# Mutating a nanobody against a Lachnospiraceae anti-sigma factor antagonist

The site studied on this anti-sigma factor antagonist from Lachnospiraceae posed a mixed chemical problem. Its largely helical surface placed leucines and aromatic rings beside charged side chains and exposed backbone groups. A binder had to cover the nonpolar parts without stripping water from polar atoms and leaving them unpaired.

Target sequence: MTVEKEQNGDTLIVKICGSVDANTANDLRSELIDEFDDVRLVHFNMKDMDYISSAGLRVILEVYQILEEKEGKLIIENVREEIRDIFELTGFPKYMEFRY

Starting nanobody, numbered sequentially along the chain: QVQLQESGGGLVQTGGSLRLSCKASGRTFDLNTMAWSRQAPGKQREFVASIVLLLNNTYYSGSVKGRFTVSRDNAKETVYLQMNDLKPEDSAVYYCAASEEVPGPPNLGAYQYWGRGTQVTVSS

This is the structural model for those sequences.
């Protein structure tokens, strides 16, 4: 699993590559936890993400909650067709925006 | 290391209501989905309802939708199944199940933990 980050003003773009599982979810969290200073908008680009576990979903929810406290926004992009059902089943689209 | 205990089953007349409870104990922090299934004599176990615990998102089989409601008490690690407008075909042993992942609703094989079940009997 790799994470590429690009900040432009108050916007952070995070590209997630590979699998976010119980072994890598903490690595994802560690890449993100210190990046929210002066960030109001986060984009997760999931085009190259192959899998996400419940541990990974908890990290995404944590990021959403941090942004909500500061009236920011989370946008999730390019989730592959084979894993879209996981996000739908959690109810995430009721709270955060998904772009395909 | 997770134990599930159902309660609330019993005998009820057609058109009646019953509320089942499932209490989870043990190492429950990692649970992400809880579900209800049922099995009548001579039939295969079937999916009834589920709740994805992260945001309490719920799903129902077609045969119970609109009559049954699954809910969660976050403070007590307990999931409920409110069953209204009960019919004789709802008679079964009802089982609580839990998963550390997010199974598709009909996929009971993806649940790791199971309770012992509670009998629901709906009389004519």
């Amino acid at each position: 699993m790799t994470v590429e980050k690009e900040q432009n003003g108050d916007t952070l773009i995070v590209k997630i590559c590979g699998s976010v599982d119980a072994n890598t979810a903490n690595d994802l969290r560690s890449e993100l936890i210190d990046e929210f200073d002066d960030v109001r908008l986060v984009h997760f680009n999931m085009k190259d993400m192959d899998y996400i576990s419940s541990a990974g979903l908890r990290v995404i929810l944590e990021v959403y909650q941090i942004l909500e406290e500061k009236e920011g926004k989370l946008i999730i992009e390019n989730v592959r067709e084979e894993i879209r059902d996981i996000f739908e089943l959690t109810g995430f689209p009721k709270y955060m925006e998904f772009r395909y | 290391q997770v134990q599930l205990q159902e309660s609330g089953g019993g005998l009820v007349q057609t058109g009646g209501s019953l509320r089942l409870s499932c209490k989870a104990s043990g190492r429950t922090f990692d649970l992400n989905t809880m579900a209800w299934s049922r099995q009548a004599p001579g039939k295969q176990r079937e999916f009834v309802a589920s709740i994805v615990l992260l945001l309490n998102n719920t799903y129902y089989s077609g045969s119970v939708k609109g009559r049954f409601t699954v809910s969660r008490d976050n403070a007590k690690e307990t999931v409920y199944l409110q069953m209204n407008d009960l019919k004789p075909e709802d008679s079964a042993v009802y089982y609580c199940a839990a998963s550390e992942e997010v199974p598709g609703p009909p996929n009971l094989g993806a649940y790791q933990y199971w309770g012992r079940g509670t009998q629901v009997t709906v009389s004519s």

All structures were computed, and the binding changes reflect a prediction model's assessment of each variant's interface, with nothing measured. Each trial was compared with the template, the best design up to that point.

In the starting model, the nanobody's CDR2 loop laid L54 and L55 on a patch formed by target L57, R58, L61, F92 and Y95, while binder N57 and Y59 hydrogen-bonded to the target backbone at E88 and L89. CDR3 reached target S54 and L89, and CDR1 also met target S54.

## Trial 1: D30N/L31F/G104Y

Computed binding stayed about level with D30N/L31F in CDR1 and G104Y in CDR3. Binder positions 30 and 31 only grazed target R58, both before and after mutation. Where G104 had brushed target L89, the tyrosine lay against target D85 and L89, and binder V102 gained contact with target T90. This extra coverage brought no net predicted benefit, so the template was unchanged.

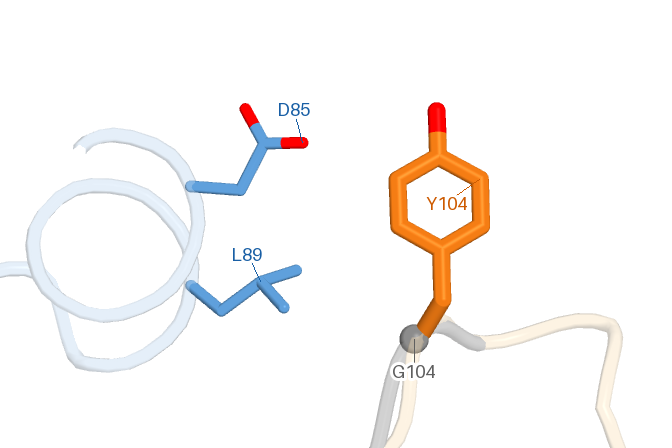
G104Y near target D85 and L89, with the old side chain in gray, the new one in orange and target residues in blue. In every panel, a dashed line is a polar contact in that particular model; the description keeps to bonds found in a majority of the models.

## Trial 2: N57L/V102E

The variant carrying N57L in CDR2 and V102E in CDR3 was expected to be a much weaker binder. It could not be placed reliably on the target. In the template, binder N57 had hydrogen-bonded to target K94 and the L89 backbone while resting on T90 and G91, and binder V102 had lain against target L89. Leucine cannot make those side-chain bonds, and glutamate brings charge to a nonpolar contact, so either mutation could have been responsible. Both were dropped.

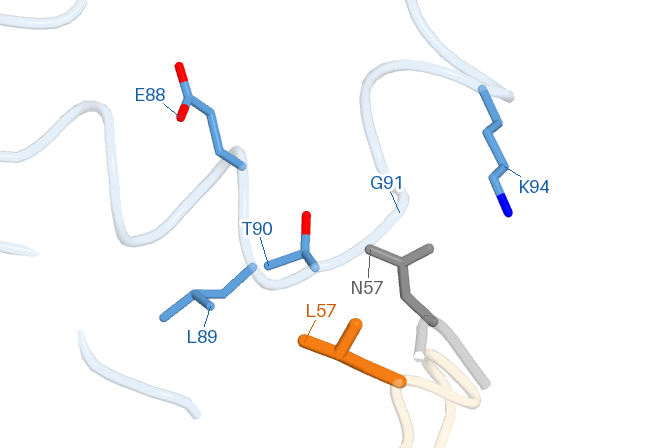
N57L with target E88, L89, T90, G91 and K94.

## Trial 3: L31F/P103V

L31F in CDR1 with P103V in CDR3 was expected to enhance affinity, and the pair entered the template. Direct contacts did little to explain the gain: position 31 still only skimmed target R58, and position 103 target L89. Elsewhere, binder L54 and V102 picked up target T90, while binder P105 lost its packing against target L89. Removing a rigid proline may have let CDR3 settle differently, but neither mutation was tested alone.

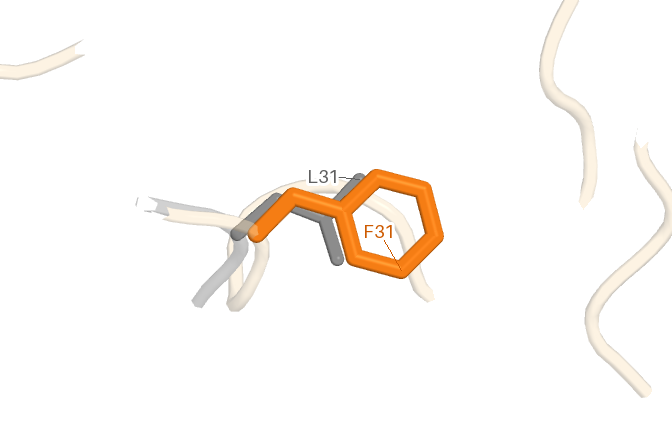
L31F, with no target residue close enough to be drawn.

## Trial 4: G104K

Computed binding went up with G104K in CDR3, which was carried forward. The glycine had scarcely reached target L89. The lysine laid its aliphatic stem against that leucine and formed a salt bridge with target D85, although binder V102 lost contact with target T90. Charge pairing was a plausible source of the gain, since tyrosine had reached the same target residues in trial 1 without a net benefit, albeit alongside other mutations.

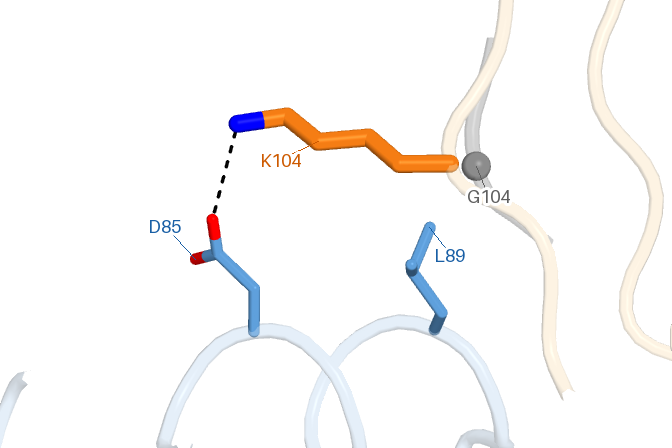
G104K beside target D85 and L89.

## Trial 5: Y59L

Y59L in CDR2 was expected to leave affinity essentially unchanged, and it was not adopted. The tyrosine had hydrogen-bonded to the backbone of target E88 and L89 and packed against L89. Leucine kept only the packing. The lost bonds apparently contributed little, perhaps because water could satisfy those backbone groups about equally well.

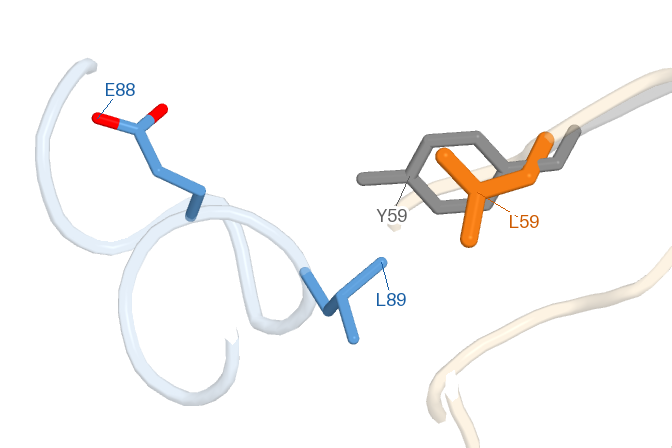
Y59L next to target E88 and L89.

## Trial 6: N57L

On its own, N57L was expected to reduce affinity, so the template kept its asparagine. The leucine touched target T90 but gave up the hydrogen bonds to target K94 and the L89 backbone, as well as the contact with G91. Binder L55 also shifted, gaining target G91 and losing L61. Because the two side chains are similar in size, the result suggested that the polar amide mattered here. The loss was milder than in trial 2, which had included V102E and used an earlier template.

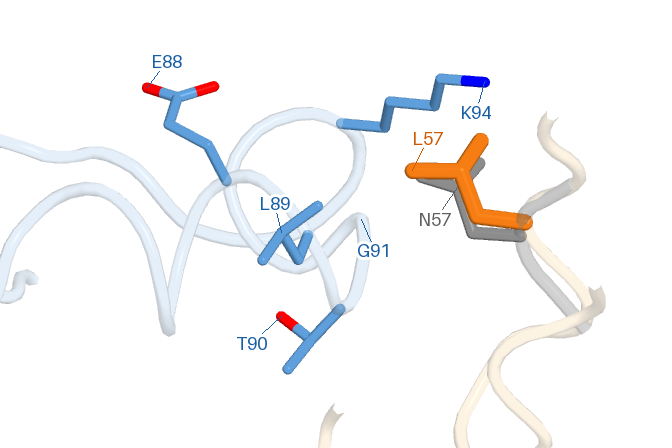
N57L alongside target L89, T90, G91 and K94.

## Trial 7: L55R/E101D

Computed binding went down sharply when L55R in CDR2 was combined with E101D in CDR3. No dependable bound arrangement emerged, and the variant was discarded. Binder L55 had sat against target L61, F92 and Y95, a hydrophobic cluster likely to be a poor environment for arginine's charge. Binder E101 had hydrogen-bonded to the backbone of target S54, which the shorter aspartate might not reach. The two effects could not be separated.

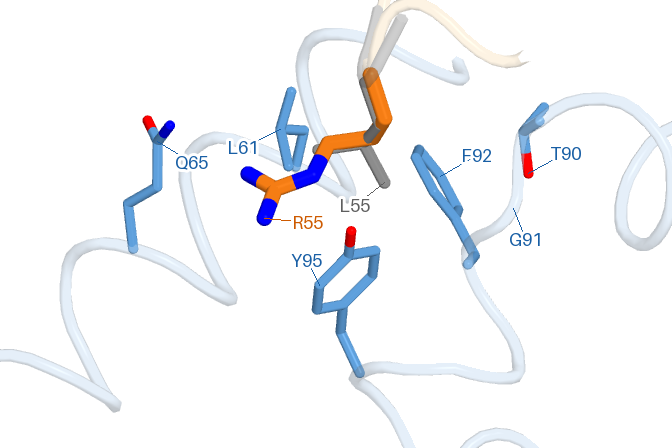
L55R with target L61, F92 and Y95 among the surrounding residues.

## Trial 8: V52A/L55T/E101D

V52A/L55T in CDR2, together with E101D, gave what was expected to be a weaker binder, and the template stood. Binder position 52 traded target L89 for T90. T55 kept target F92 and Y95, added packing on T90 and formed backbone-involving hydrogen bonds with T90 and Y95, but it lost L61. D101 no longer bonded to target S54 and merely brushed Y51.

Neighboring binder residues loosened too: L54 lost target F92, N57 lost its packing on target T90, and Y59 lost its bond to the target L89 backbone. The new polar contacts apparently did not offset the combined cost of these shorter side chains.

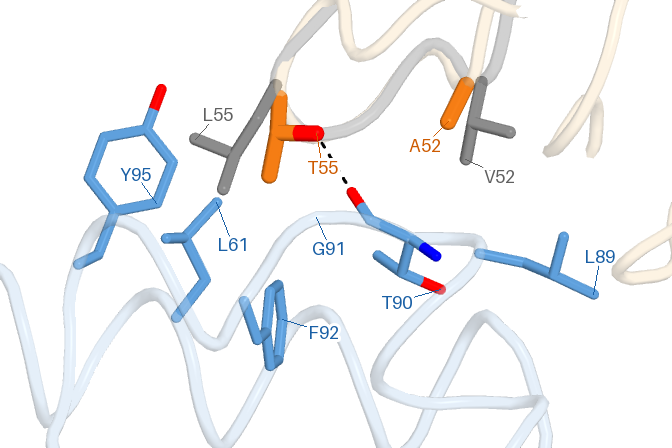
L55T and V52A near target L61, L89, T90, F92 and Y95.

## Trial 9: N32L

N32L in CDR1 was expected to reduce affinity and was not retained. The asparagine had rested on target S54, whereas the leucine found no stable partner. Binder F31 gained a backbone hydrogen bond to target S54 and contacts with A55 and R58. However, binder V52 lost target L89, N57 lost target G91, and E101 lost its bond to the target S54 backbone. A bulky nonpolar group at this position may have disturbed the seating of the other loops.

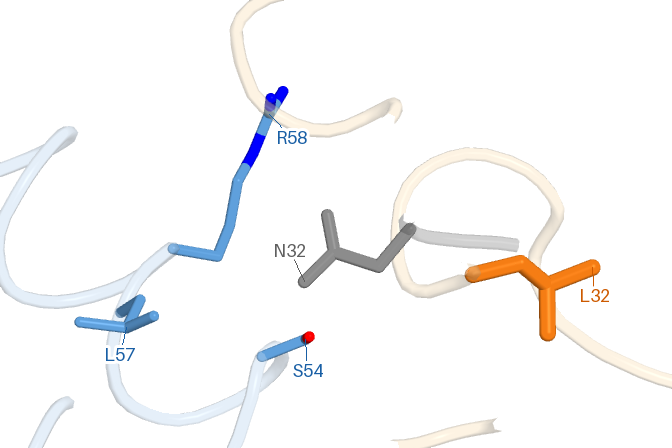
N32L near target S54, L57 and R58.

## Trial 10: L54Q

With L54Q in CDR2, computed binding went down, and the leucine stayed in the template. It had nestled against target L57, R58, L61, T90 and F92, while glutamine made only glancing contacts across this patch. Binder E100 and E101 also lost their hydrogen bonds to target S54. This single mutation suggested that hydrophobic packing at position 54 both filled the patch and helped hold CDR3 in place.

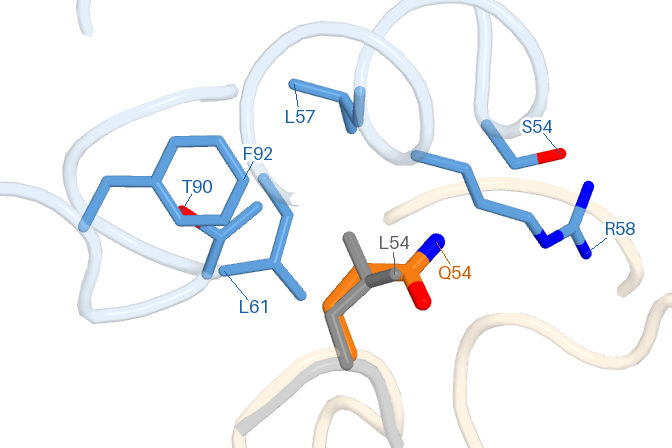
L54Q among target S54, L57, R58, L61, T90 and F92.

## Trial 11: N32A/K104G/P105V

The combination of N32A in CDR1 with K104G/P105V in CDR3 was expected to be a stronger binder, and it became the template. The contacts at the mutated positions did not explain this. A32 only grazed target S54 and R58, the return to G104 removed the salt bridge with target D85, and V105 made no lasting contact where proline had brushed target L89. A small residue at position 32 or a more flexible CDR3 might have improved the fit, but no mutation could be credited individually. The salt bridge was evidently dispensable in this combination.

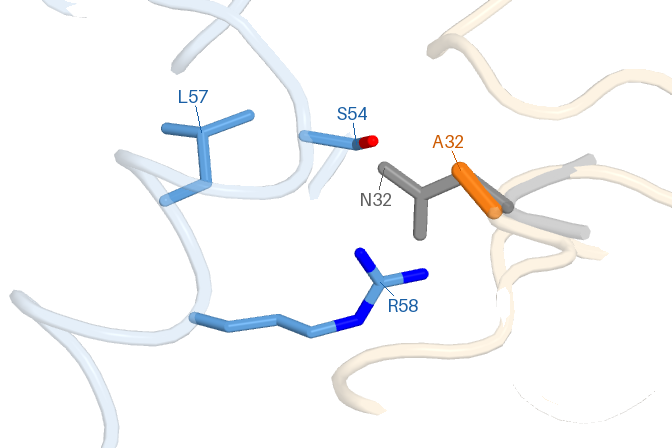
N32A with target S54, L57 and R58.

## Trial 12: N57M

N57M was expected to reduce affinity severely, and it was set aside. The model gave no trustworthy complex from which to read new contacts. Methionine lacks the amide with which binder N57 had bonded to target K94 and the L89 backbone, and its longer chain may also have fitted poorly over target T90 and G91. As with leucine, a nonpolar side chain did not substitute for asparagine.

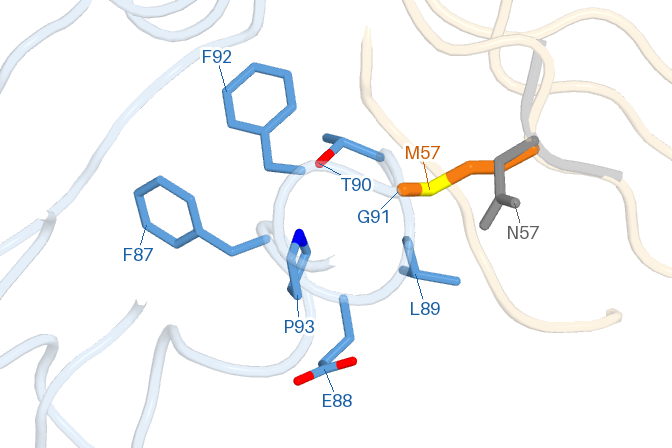
N57M laid onto the earlier design's pose, near target E88, L89, T90, G91 and F92.

## Trial 13: A32D/V52G/N57P

Computed binding went down steeply for A32D in CDR1 with V52G/N57P in CDR2, leaving the template as it was. Where alanine had made only light contact, D32 hydrogen-bonded to target S54 and formed a salt bridge with R58. Binder V102 also gained a backbone bond to target S54, while F31 lost its backbone bond to target R58.

In CDR2, glycine gave up the valine's packing on target L89 and T90, and P57 kept only the T90 contact, without the asparagine's hydrogen bonds. These losses, possibly with distortion of the loop, probably outweighed any benefit from the new charge pair.

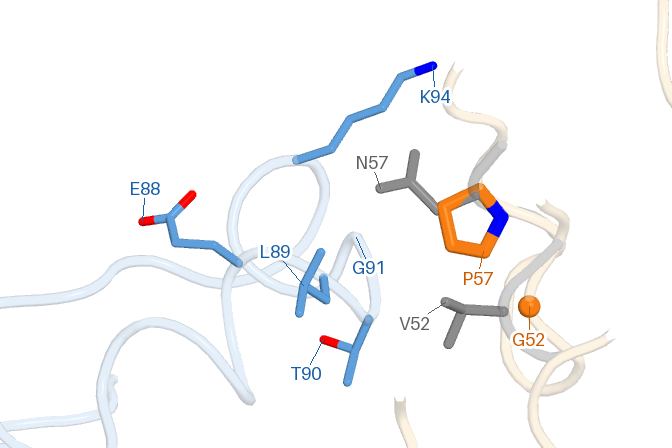
N57P and V52G near target E88, L89, T90, G91 and K94.

## Trial 14: Y59L

Tested on the newer template, Y59L again left computed binding about the same and was not kept. The tyrosine had packed against target L89 and bonded to its backbone, whereas the leucine hardly reached it. Binder N57 added a hydrogen bond to the target E88 backbone and contact with L89, which may have compensated.

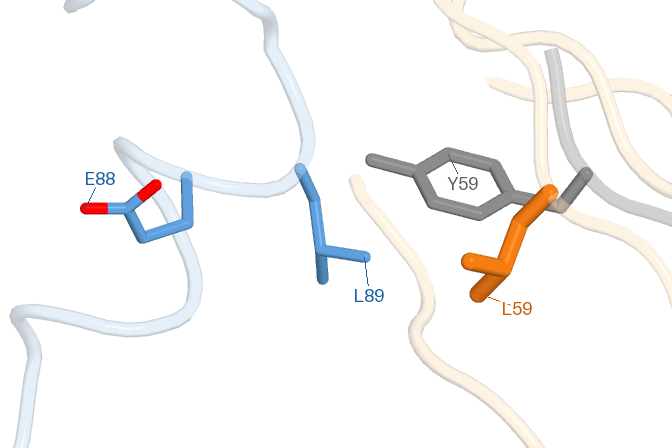
Y59L beside target E88 and L89.

## Trial 15: A32N/E101D/V102I

A32N in CDR1 with E101D/V102I in CDR3 was expected to be a far weaker binder, and none of the mutations was carried forward. N32 replaced the alanine's light contacts with hydrogen bonds to target S54 and R58, and I102 lay against target L89 as valine had. D101, however, lost the glutamate's packing on target S53 and its bond to the S54 backbone. The backbone bonds from binder F31 to target R58 and from binder E100 to target S54 also disappeared. Every variant containing E101D had lost predicted affinity, consistent with a need for glutamate's reach, although the mutation was never isolated.

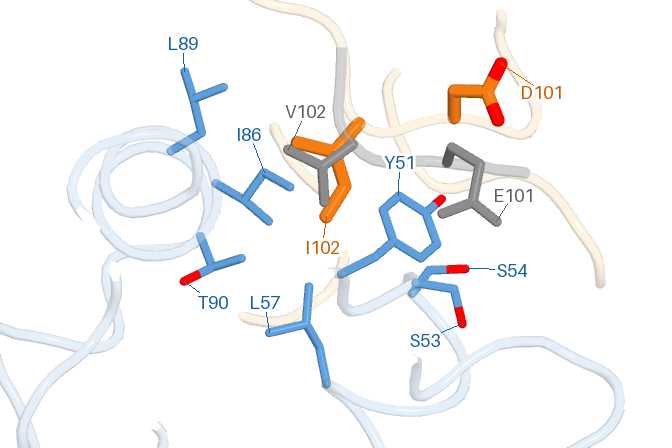
V102I and E101D with target Y51, S53, S54 and L89 among the nearby residues.

## Trial 16: G104A

No appreciable change in affinity was expected from G104A in CDR3, and the template kept its glycine. Both residues only skimmed target L89. The added methyl group seemed to be tolerated but too short to make a useful contact.

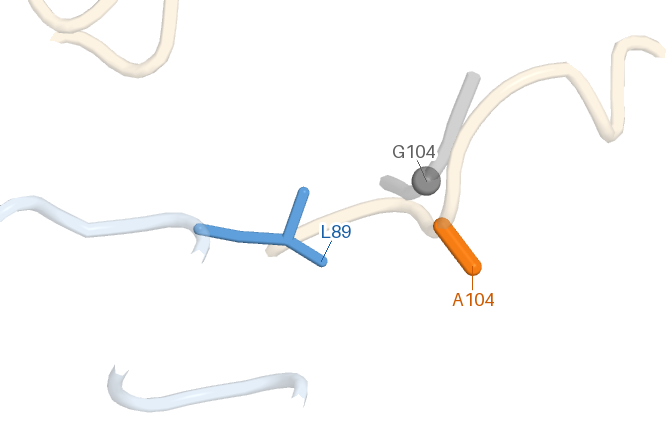
G104A near target L89.

## Trial 17: L55F/N57K/G104V

L55F/N57K in CDR2 with G104V in CDR3 was expected to reduce affinity greatly. The variant had no credible placement on the target and was dropped. Phenylalanine may have crowded the space that binder L55 had occupied against target L61, F92 and Y95. Lysine replaced the hydrogen-bonding amide of N57 with a positive charge likely to lie near target K94. Valine may have constrained the loop where glycine had only brushed target L89. Their separate contributions remained unknown.

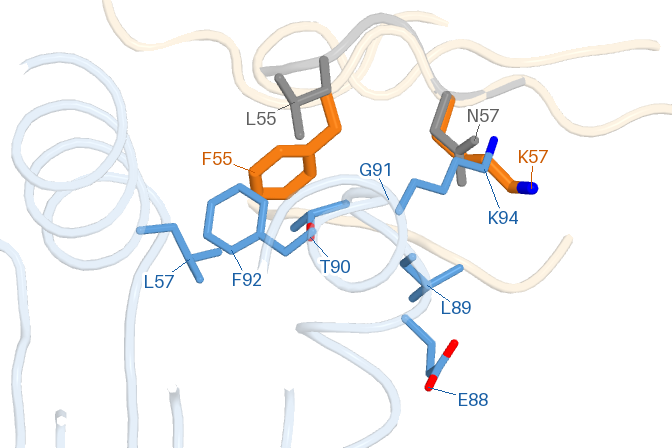
L55F and N57K laid onto the earlier design's pose, near target L57, L89, T90, F92 and K94.

## The final design

The best design was the template from trial 11, which differed from the start by L31F/N32A/P103V/P105V. It was expected to be a much stronger binder than the starting nanobody, and its interface was predicted with confidence.

Final sequence: QVQLQESGGGLVQTGGSLRLSCKASGRTFDFATMAWSRQAPGKQREFVASIVLLLNNTYYSGSVKGRFTVSRDNAKETVYLQMNDLKPEDSAVYYCAASEEVVGVPNLGAYQYWGRGTQVTVSS

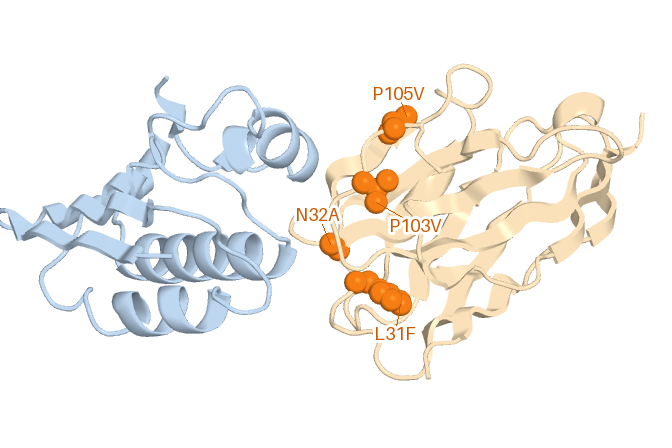
The final complex, with the target in pale blue, the binder in pale orange and the side chains that differ from the start as orange spheres.

## What the predictions favored at this site

The predictions favored keeping the CDR2 core intact. Binder position 54 suited a leucine against target L57, R58, L61 and F92, and position 57 an asparagine bonded to target K94 and the L89 backbone. Single mutations supported both preferences. Combined mutations also pointed to leucine at 55 against target L61, F92 and Y95, valine at 52 over target L89 and T90, and glutamate at 101 reaching the target S54 backbone. Binder V102 supplied nonpolar cover for target L89, while the backbones of D30 and F31 bonded to target R58 and that of E100 to target S54.

The periphery was more permissive. Binder position 59 accepted tyrosine or leucine, and position 104 accepted glycine or alanine, with lysine helping on one template. The retained mutations made little side-chain contact and may have acted through loop shape, with alanine at 32 and valines replacing the CDR3 prolines.

The predictions disfavored a polar replacement at binder position 54, nonpolar replacements at 57 and leucine at 32. Less certainly, they argued against charge at 55 or 102 and a shorter acid at 101. New hydrogen bonds or salt bridges did not rescue variants that had also lost core contacts.